The target is a DUF411 domain-containing protein from Oceanobacter: MIKRAAFLLIATLAGGQAALAQETLTQKTQAPNTQAQTQEQSDLVVYKDPNCGCCTDWVKHVEQSGLNLDVRMSANMGEVKQFYGISPQLRSCHTAVSAAGYVFEGHVPAKLVQQFLANPPAGGHGLTVPAMPVGSPGMEVGDKFMPYQVLQLNNDGSVEVYASIDKQADQY

The starting design is an 84-residue minibinder: DYIRELYAEFMFALEYRDFDKLIEAMYDFVENSDDPYAKKLAKLLKKAEKEAKKNGGKWDEFSKDLGDAIDFFSEFFMEYFESQ

Structure prediction before any mutation:
């Protein structure tokens, strides 16, 4: 079923900027000396709008899985997503980035974040769950659940299905 | 949360192509929300109603005016959840 929001228009600012953006971020986060080492051991940096409630709920979900998160507030999530080269039709409300530069966009189940990080597919850039599927982690509405797919983003700009989440219980 | 429940209603109506429930969810927002988006959505829904009247009071999934209202409301949810 086609979700009509934001699917149609944007094909600008392609993957070259994503590569430059990741290099720039890596250089900006040059590790300080030993005195800052414990604060620099985050598994993910998570960019979110200060007021995003579903983003905060997703952060809790991922932290409960045992990952350490560095949550950074941004008033301009569009710039963050553009910087990481996330096409508009693949966007959600928050953007997480691993130390190795893998991108996790939106309400990706924590177990799949961990699976991807443990064994990154060849040519893989990250995972996305576009928009906010009803019942995804951080978007729970009672027992209501809409099956959704977790999509793999590849370095060559291609997208493929990484996993299908058919039942709410399977994502925890 | 009212917006989460409304979003669920909207998204399920879209998935099952239940246009009566789609319209019901959009009017629920128009009538019960103080959000600035509600005023613009009301105008889009009024246009879609005029188009439906020309079609014997039946909603058409290929209707431009209905599609515009659906797209606008979808955009509201994306912006809302990103910033709220």
């Amino acid at each position: 079923m086609i979700k009509r929001a934001a699917f149609l228009l944007i094909a600008t600012l392609a993957g070259g900027q994503a590569a430059l953006a990741q290099e720039t971020l890596t250089q900006k986060t040059q590790a300080p000396n030993t005195q800052a080492q414990t604060q620099e051991q985050s598994d993910l940096v998570v960019y979110k709008d200060p007021n995003c409630g579903c983003c905060t709920d997703w952060v809790k979900h991922v932290e409960q899985s045992g990952l350490n998160l560095d949550v950074r507030m941004s008033a301009n999530m569009g710039e963050v997503k553009q910087f990481y080269g996330i096409s508009p039709q693949l966007r959600s409300c928050h953007t997480a980035v691993s130390a190795a530069g893998y991108v996790f966009e939106g309400h990706v189940p924590a177990k799949l974040v961990q699976q991807f990080l443990a064994n990154p597919p060849a040519g893989g850039h990250g995972l996305t769950v576009p928009a906010m599927p009803v019942g995804s982690p951080g978007m729970e509405v009672g027992d209501k659940f809409m099956p959704y797919q977790v999509l793999q983003l590849n370095n060559d700009g291609s997208v493929e299905v990484y996993a299908s989440i058919d039942k709410q219980a399977d994502q925890y | 949360d009212y917006i989460r429940e409304l979003y669920a209603e909207f998204m399920f109506a879209l998935e099952y192509r239940d246009f009566d429930k789609l319209i019901e969810a959009m009017y629920d927002f128009v009538e019960n929300s103080d959000d600035p988006y509600a005023k613009k959505l009301a105008k889009l829904l009024k246009k879609a109603e005029k188009e439906a009247k020309k079609n014997g009071g039946k909603w058409d999934e290929f209707s431009k005016d209905l599609g515009d209202a659906i797209d606008f409301f979808s955009e509201f949810f994306m912006e809302y959840f990103e910033s709220q």

The site is mostly loops. Binder helix 1 lies over the target's hydrophobic V134, M139, V141 and M146, with salt bridges to target D57 and K144. Helix 4 and the binder's tail reach target G53, C54, C93, A131 and M132. All structures and binding changes here are computed, not measured. Each variant is built on the best design so far, called the template.

Is M78F/E82Q expected to enhance or reduce affinity?

It is expected to reduce it, so the starting design remains the template. In helix 4, M78 rests on target A131 and M132, whereas the stiffer phenylalanine meets R91 and M132. Q82 keeps the glutamate's contact with target C93, and binder Q84 gains a backbone hydrogen bond to target C52. These contacts do not readily explain the decline.

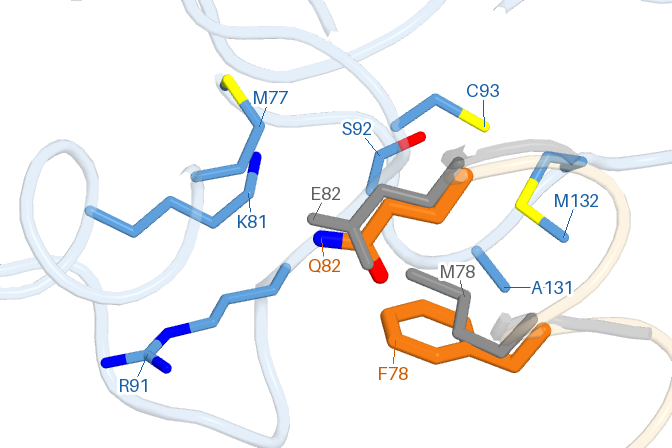
M78F/E82Q near target R91, C93, A131 and M132, with old side chains gray, new ones orange and target residues blue. Dashes in these pictures mark polar contacts in a single prediction; the description keeps to bonds found in a majority of the models.

Tighter or looser binding after F12Y/E82Q/S83T?

Tighter, by prediction, and this becomes the template. In helix 1, Y12 still lies against target K144 and M146, but trades packing on F145 for a hydrogen bond to its backbone, something tyrosine's hydroxyl allows. Q82 stays on target C93, and T83 settles against target D49, which serine only grazed. Binder A8 loses target V141, and binder D71 loses target R4. The new contacts plausibly help, though no mutation can be credited alone.

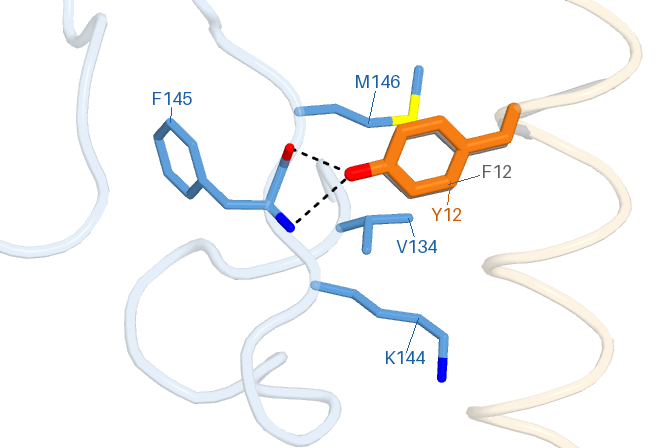
F12Y among target V134, K144, F145 and M146.

Does Y7L/Y12F/Q82L favour or disfavour binding?

It is predicted to disfavour binding strongly and is dropped. No reliable placement emerges, so explanations rest on the template. There, binder Y7 hydrogen-bonds to the backbone of target M132 and covers V134 and M139. Losing the hydroxyls at binder positions 7 and 12 may undo polar anchoring, while L82 puts a nonpolar group beside target C93.

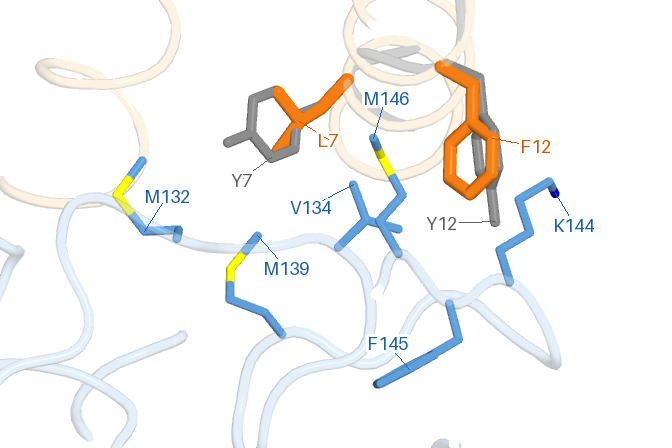
Y12F and Y7L laid onto the template's pose, near target M132, V134, M139 and F145.

Should E15Q/Q82S raise or lower affinity?

It is expected to lower it sharply, and the template stands. Binder E15 lies against target M146 and binder Q82 against target C93, but their replacements only skim the surface. Binder R4 also loses its hydrogen bond to the backbone of target E140. New packing by binder Y7 on target M132 and binder A8 on target V141 apparently cannot compensate.

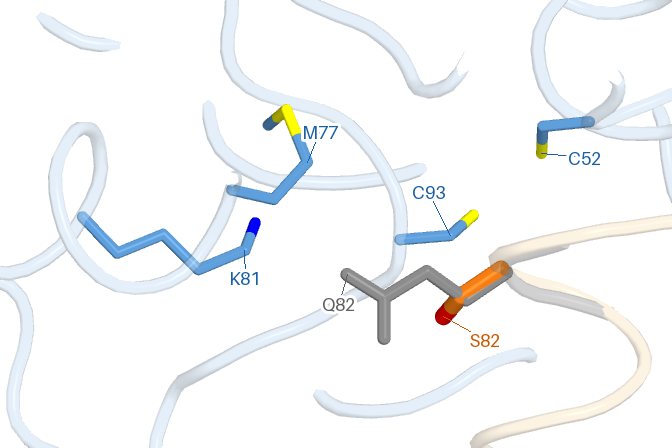
Q82S near target C52, M77, K81 and C93.

Is binding tighter or looser with E5M/Q82T?

Much looser in the model, so neither mutation is kept. The binder's position is uncertain. In the template, E5 of helix 1 touches target V141 and forms a salt bridge with K144, which uncharged methionine cannot do. The shorter, branched threonine may also fit less well against target C93.

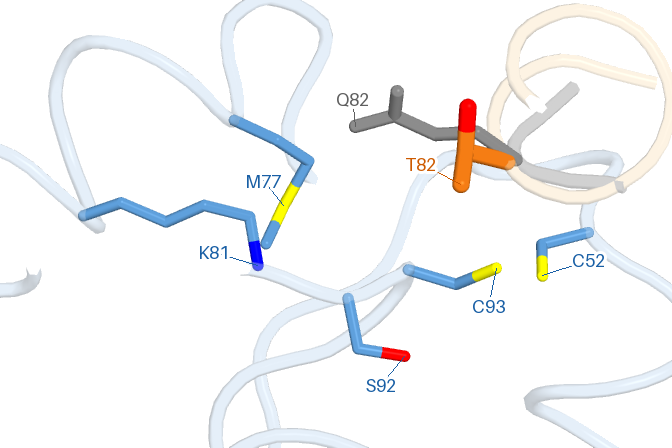
Q82T laid onto the template's pose, beside target C52, S92 and C93.

Does F81Q/Q84S work for or against binding?

Heavily against, the prediction says, and the variant is set aside without a dependable bound structure. The template's F81, in helix 4, nestles among target C54, M132 and M139, sulfur-containing side chains that probably suit an aromatic ring better than a polar amide. Binder Q84 bonds to target G53 through its backbone, which serine could in principle also do.

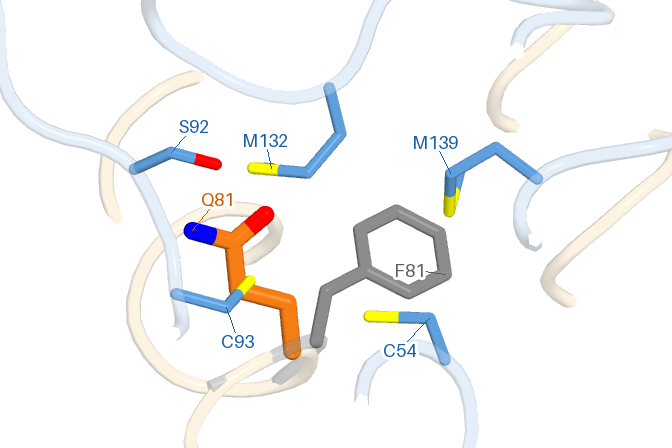
F81Q laid onto the template's pose, among target C54, M132 and M139.

Would Y12F/Q82A/T83S be affinity-enhancing or affinity-reducing?

It is expected to be strongly reducing, and the template is unchanged. Each mutation trims a side chain. F12 sits against target V134, F145 and M146 but lacks the hydrogen bond. A82 hardly reaches target C93, S83 only brushes target D49, and binder E15 comes off target M146. Several small losses may be adding up.

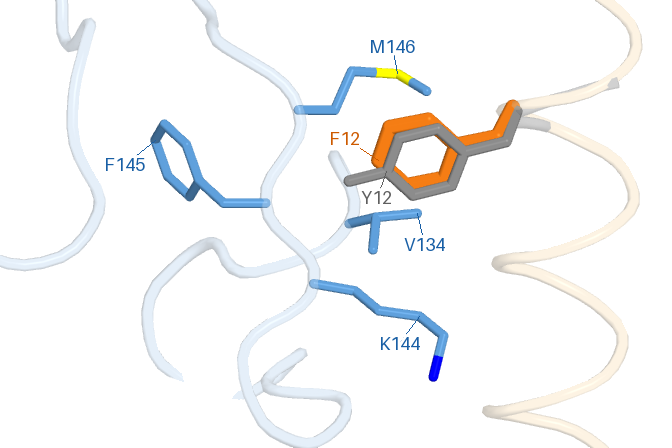
Y12F near target V134, F145 and M146, with the old binder laid onto the new pose.

Tighter or looser after E15D/F81L?

Far looser, as computed, with no trustworthy pose, so it is discarded. Aspartate keeps the charge but is shorter, and may fall short of target M146. Leucine stays hydrophobic but offers target M132 and M139 no broad ring. Reach and shape may therefore matter even when the chemical class is preserved.

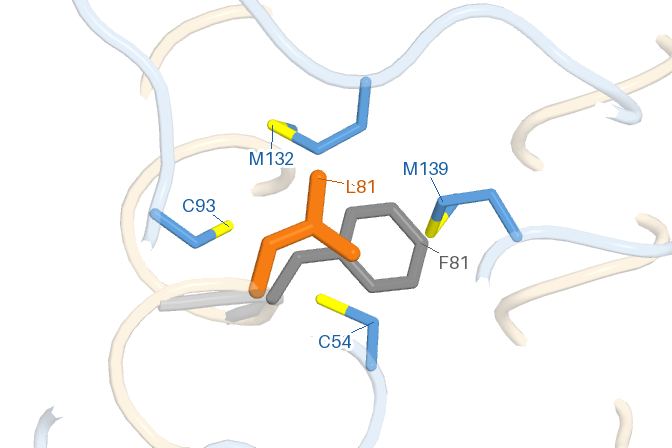
F81L laid onto the template's pose, near target C54, C93, M132 and M139.

Is binding favoured or disfavoured by Y27E/Q84H?

It is predicted to be favoured, and both mutations join the template. Position 27, in helix 2, has no lasting target contact before or after. H84 keeps the tail's backbone hydrogen bond to target G53, while binder T83 slips off target D49. The contacts leave this gain unexplained.

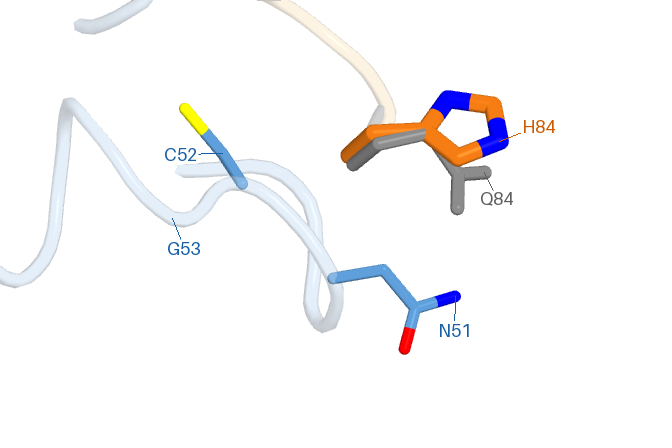
Q84H beside target N51, C52 and G53.

Is Y12M/E15Q/D60T expected to enhance or reduce affinity?

A large reduction is expected, and the template stays. Binder Y12 hydrogen-bonds to the backbone of target F145 and lies on F145 and M146, which methionine merely grazes. Q15 likewise makes little contact with target M146. Binder loop position 60 has no settled contact either way, so the helix 1 losses seem the likelier cause.

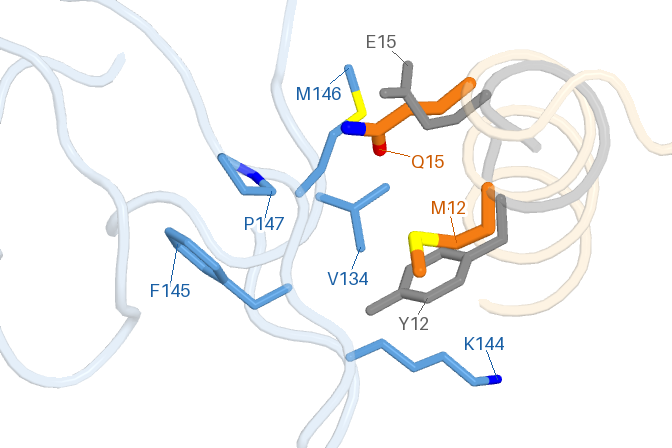
Y12M and E15Q near target F145, M146 and P147.

Does A8L/F77S/Q82Y tighten or loosen binding?

It loosens modelled binding greatly and is not retained. The binder cannot be placed with confidence. In the template, the small A8 sits against target V134, where leucine may be too bulky, and tyrosine could similarly crowd target C93. Binder F77 scarcely meets target M132, but serine there might weaken the binder's own packing.

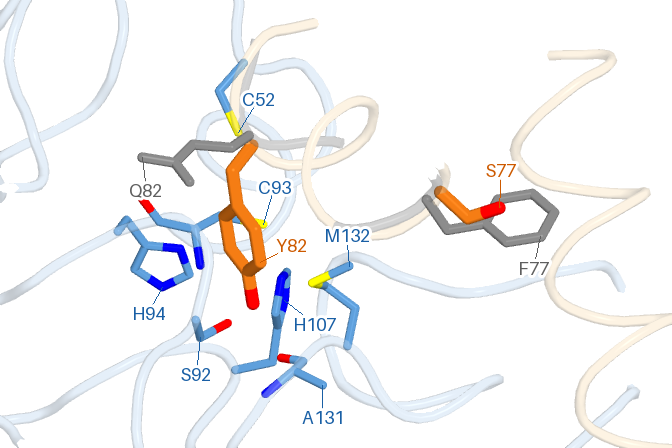
Q82Y and F77S laid onto the template's pose, near target C93, H94 and M132.

Does F81K/Q82P favour or disfavour binding?

It is predicted to disfavour it severely, yields no clear pose, and is dropped. Lysine would bring a charge to where the template's ring meets target M132 and M139. Proline, which lacks a backbone NH, may distort the end of helix 4 beside target C93.

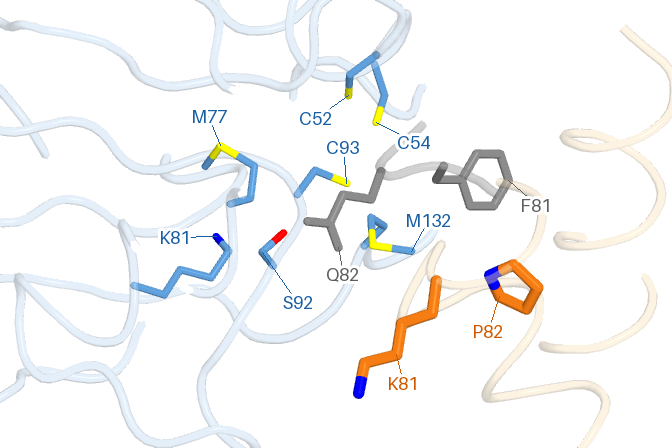
F81K/Q82P laid onto the template's pose, near target C54, C93 and M132.

Should affinity rise or fall with R4F/F81I?

It is expected to fall steeply, so the template holds. The bound arrangement is unresolved. The template's R4, in helix 1, forms a salt bridge with target D57 and hydrogen bonds to the backbones of G138 and E140, none of which a phenylalanine side chain can supply. Isoleucine also removes the aromatic face at binder position 81, and either loss could matter.

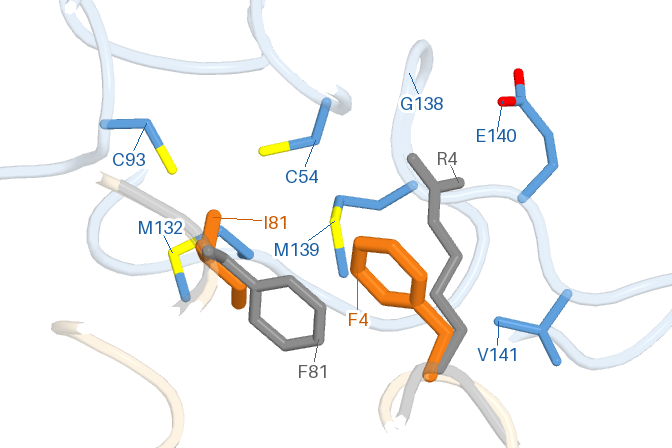
R4F/F81I laid onto the template's pose, near target M132, G138, M139 and E140.

Tighter or looser binding after A48V/M78F?

Tighter, by prediction, and this becomes the template. F78 keeps methionine's contacts with target A131 and M132 and extends to R91 and S92, while binder R4 gains packing on target V141. Position 48, in helix 3, makes no persistent target contact. The ring's wider coverage is a plausible reason, but in M78F/E82Q it lost target A131 and the design fared worse. Its value may depend on the surrounding sequence, and V48 may contribute.

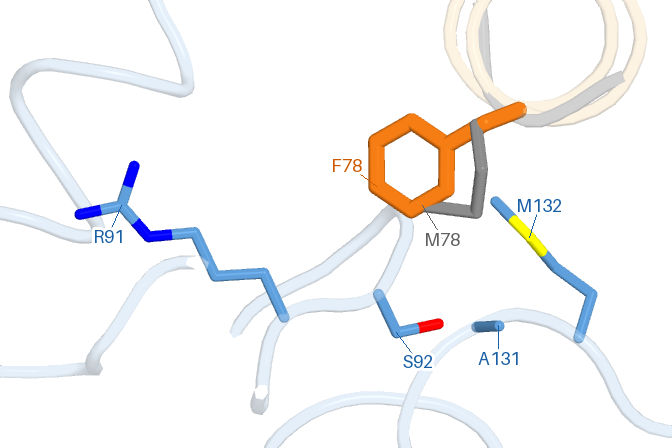
M78F among target R91, S92, A131 and M132.

Does E15Q/G67V help or hinder binding?

It is predicted to hinder it greatly and is left out. Q15 still rests on target M146, and position 67, in helix 4, has no stable target contact as either residue. Binder Y12 loses its packing on target K144, which seems too little to explain so large a drop. The missing charge or an internal effect of valine could be involved.

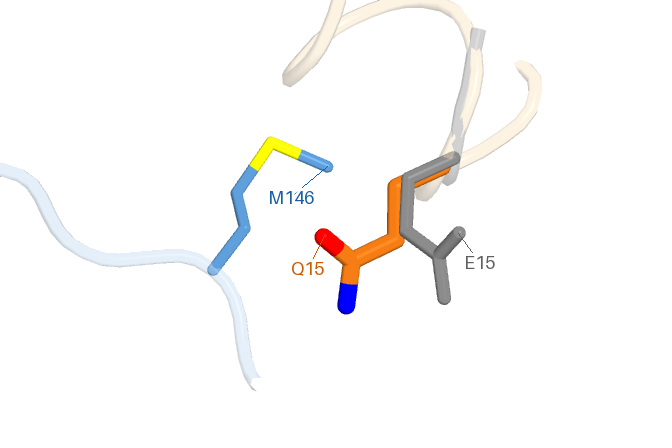
E15Q beside target M146.

Which design comes out best overall?

The one carrying F12Y/Y27E/A48V/M78F/E82Q/S83T/Q84H, which has a confidently modelled interface and is predicted to bind far better than the start: DYIRELYAEFMYALEYRDFDKLIEAMEDFVENSDDPYAKKLAKLLKKVEKEAKKNGGKWDEFSKDLGDAIDFFSEFFFEYFQTH

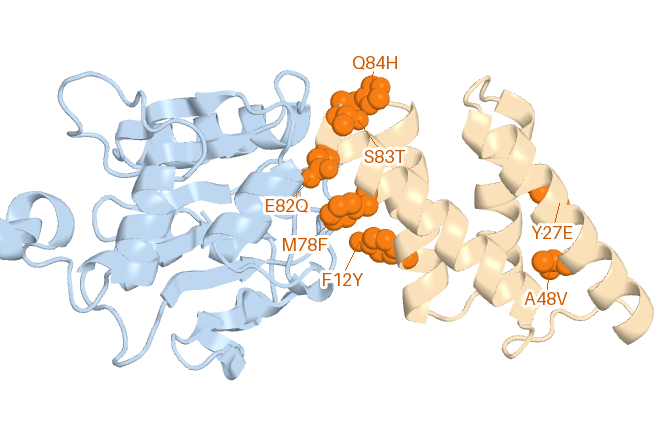
The final complex, with the target pale blue, the binder pale orange and side chains that differ from the start as orange spheres.

What does this target want from a binder?

The predictions favour hydrophobic packing edged with polar anchors, though mutations always came in groups, so individual preferences are inferred. On helix 1, they favour R4 and E5 opposite target D57 and K144, and tyrosines at 7 and 12 that both pack and hydrogen-bond to the target's backbone. A small A8 and a hydrophobic M11 cover target V134, and glutamate is preferred at 15, beside target M146.

On helix 4, they favour F81 against target M132 and M139, Q82 against target C93 and, in the final sequence context, F78 spanning target R91, S92, A131 and M132. Binder T83 can reach target D49, while position 84 holds target G53 through its backbone.

The predictions argue against removing the charges at binder positions 4, 5 and 15, shortening E15, enlarging A8, or replacing Y7, Y12, F81 or Q82. Every variant that does so is predicted to bind much more weakly than its template.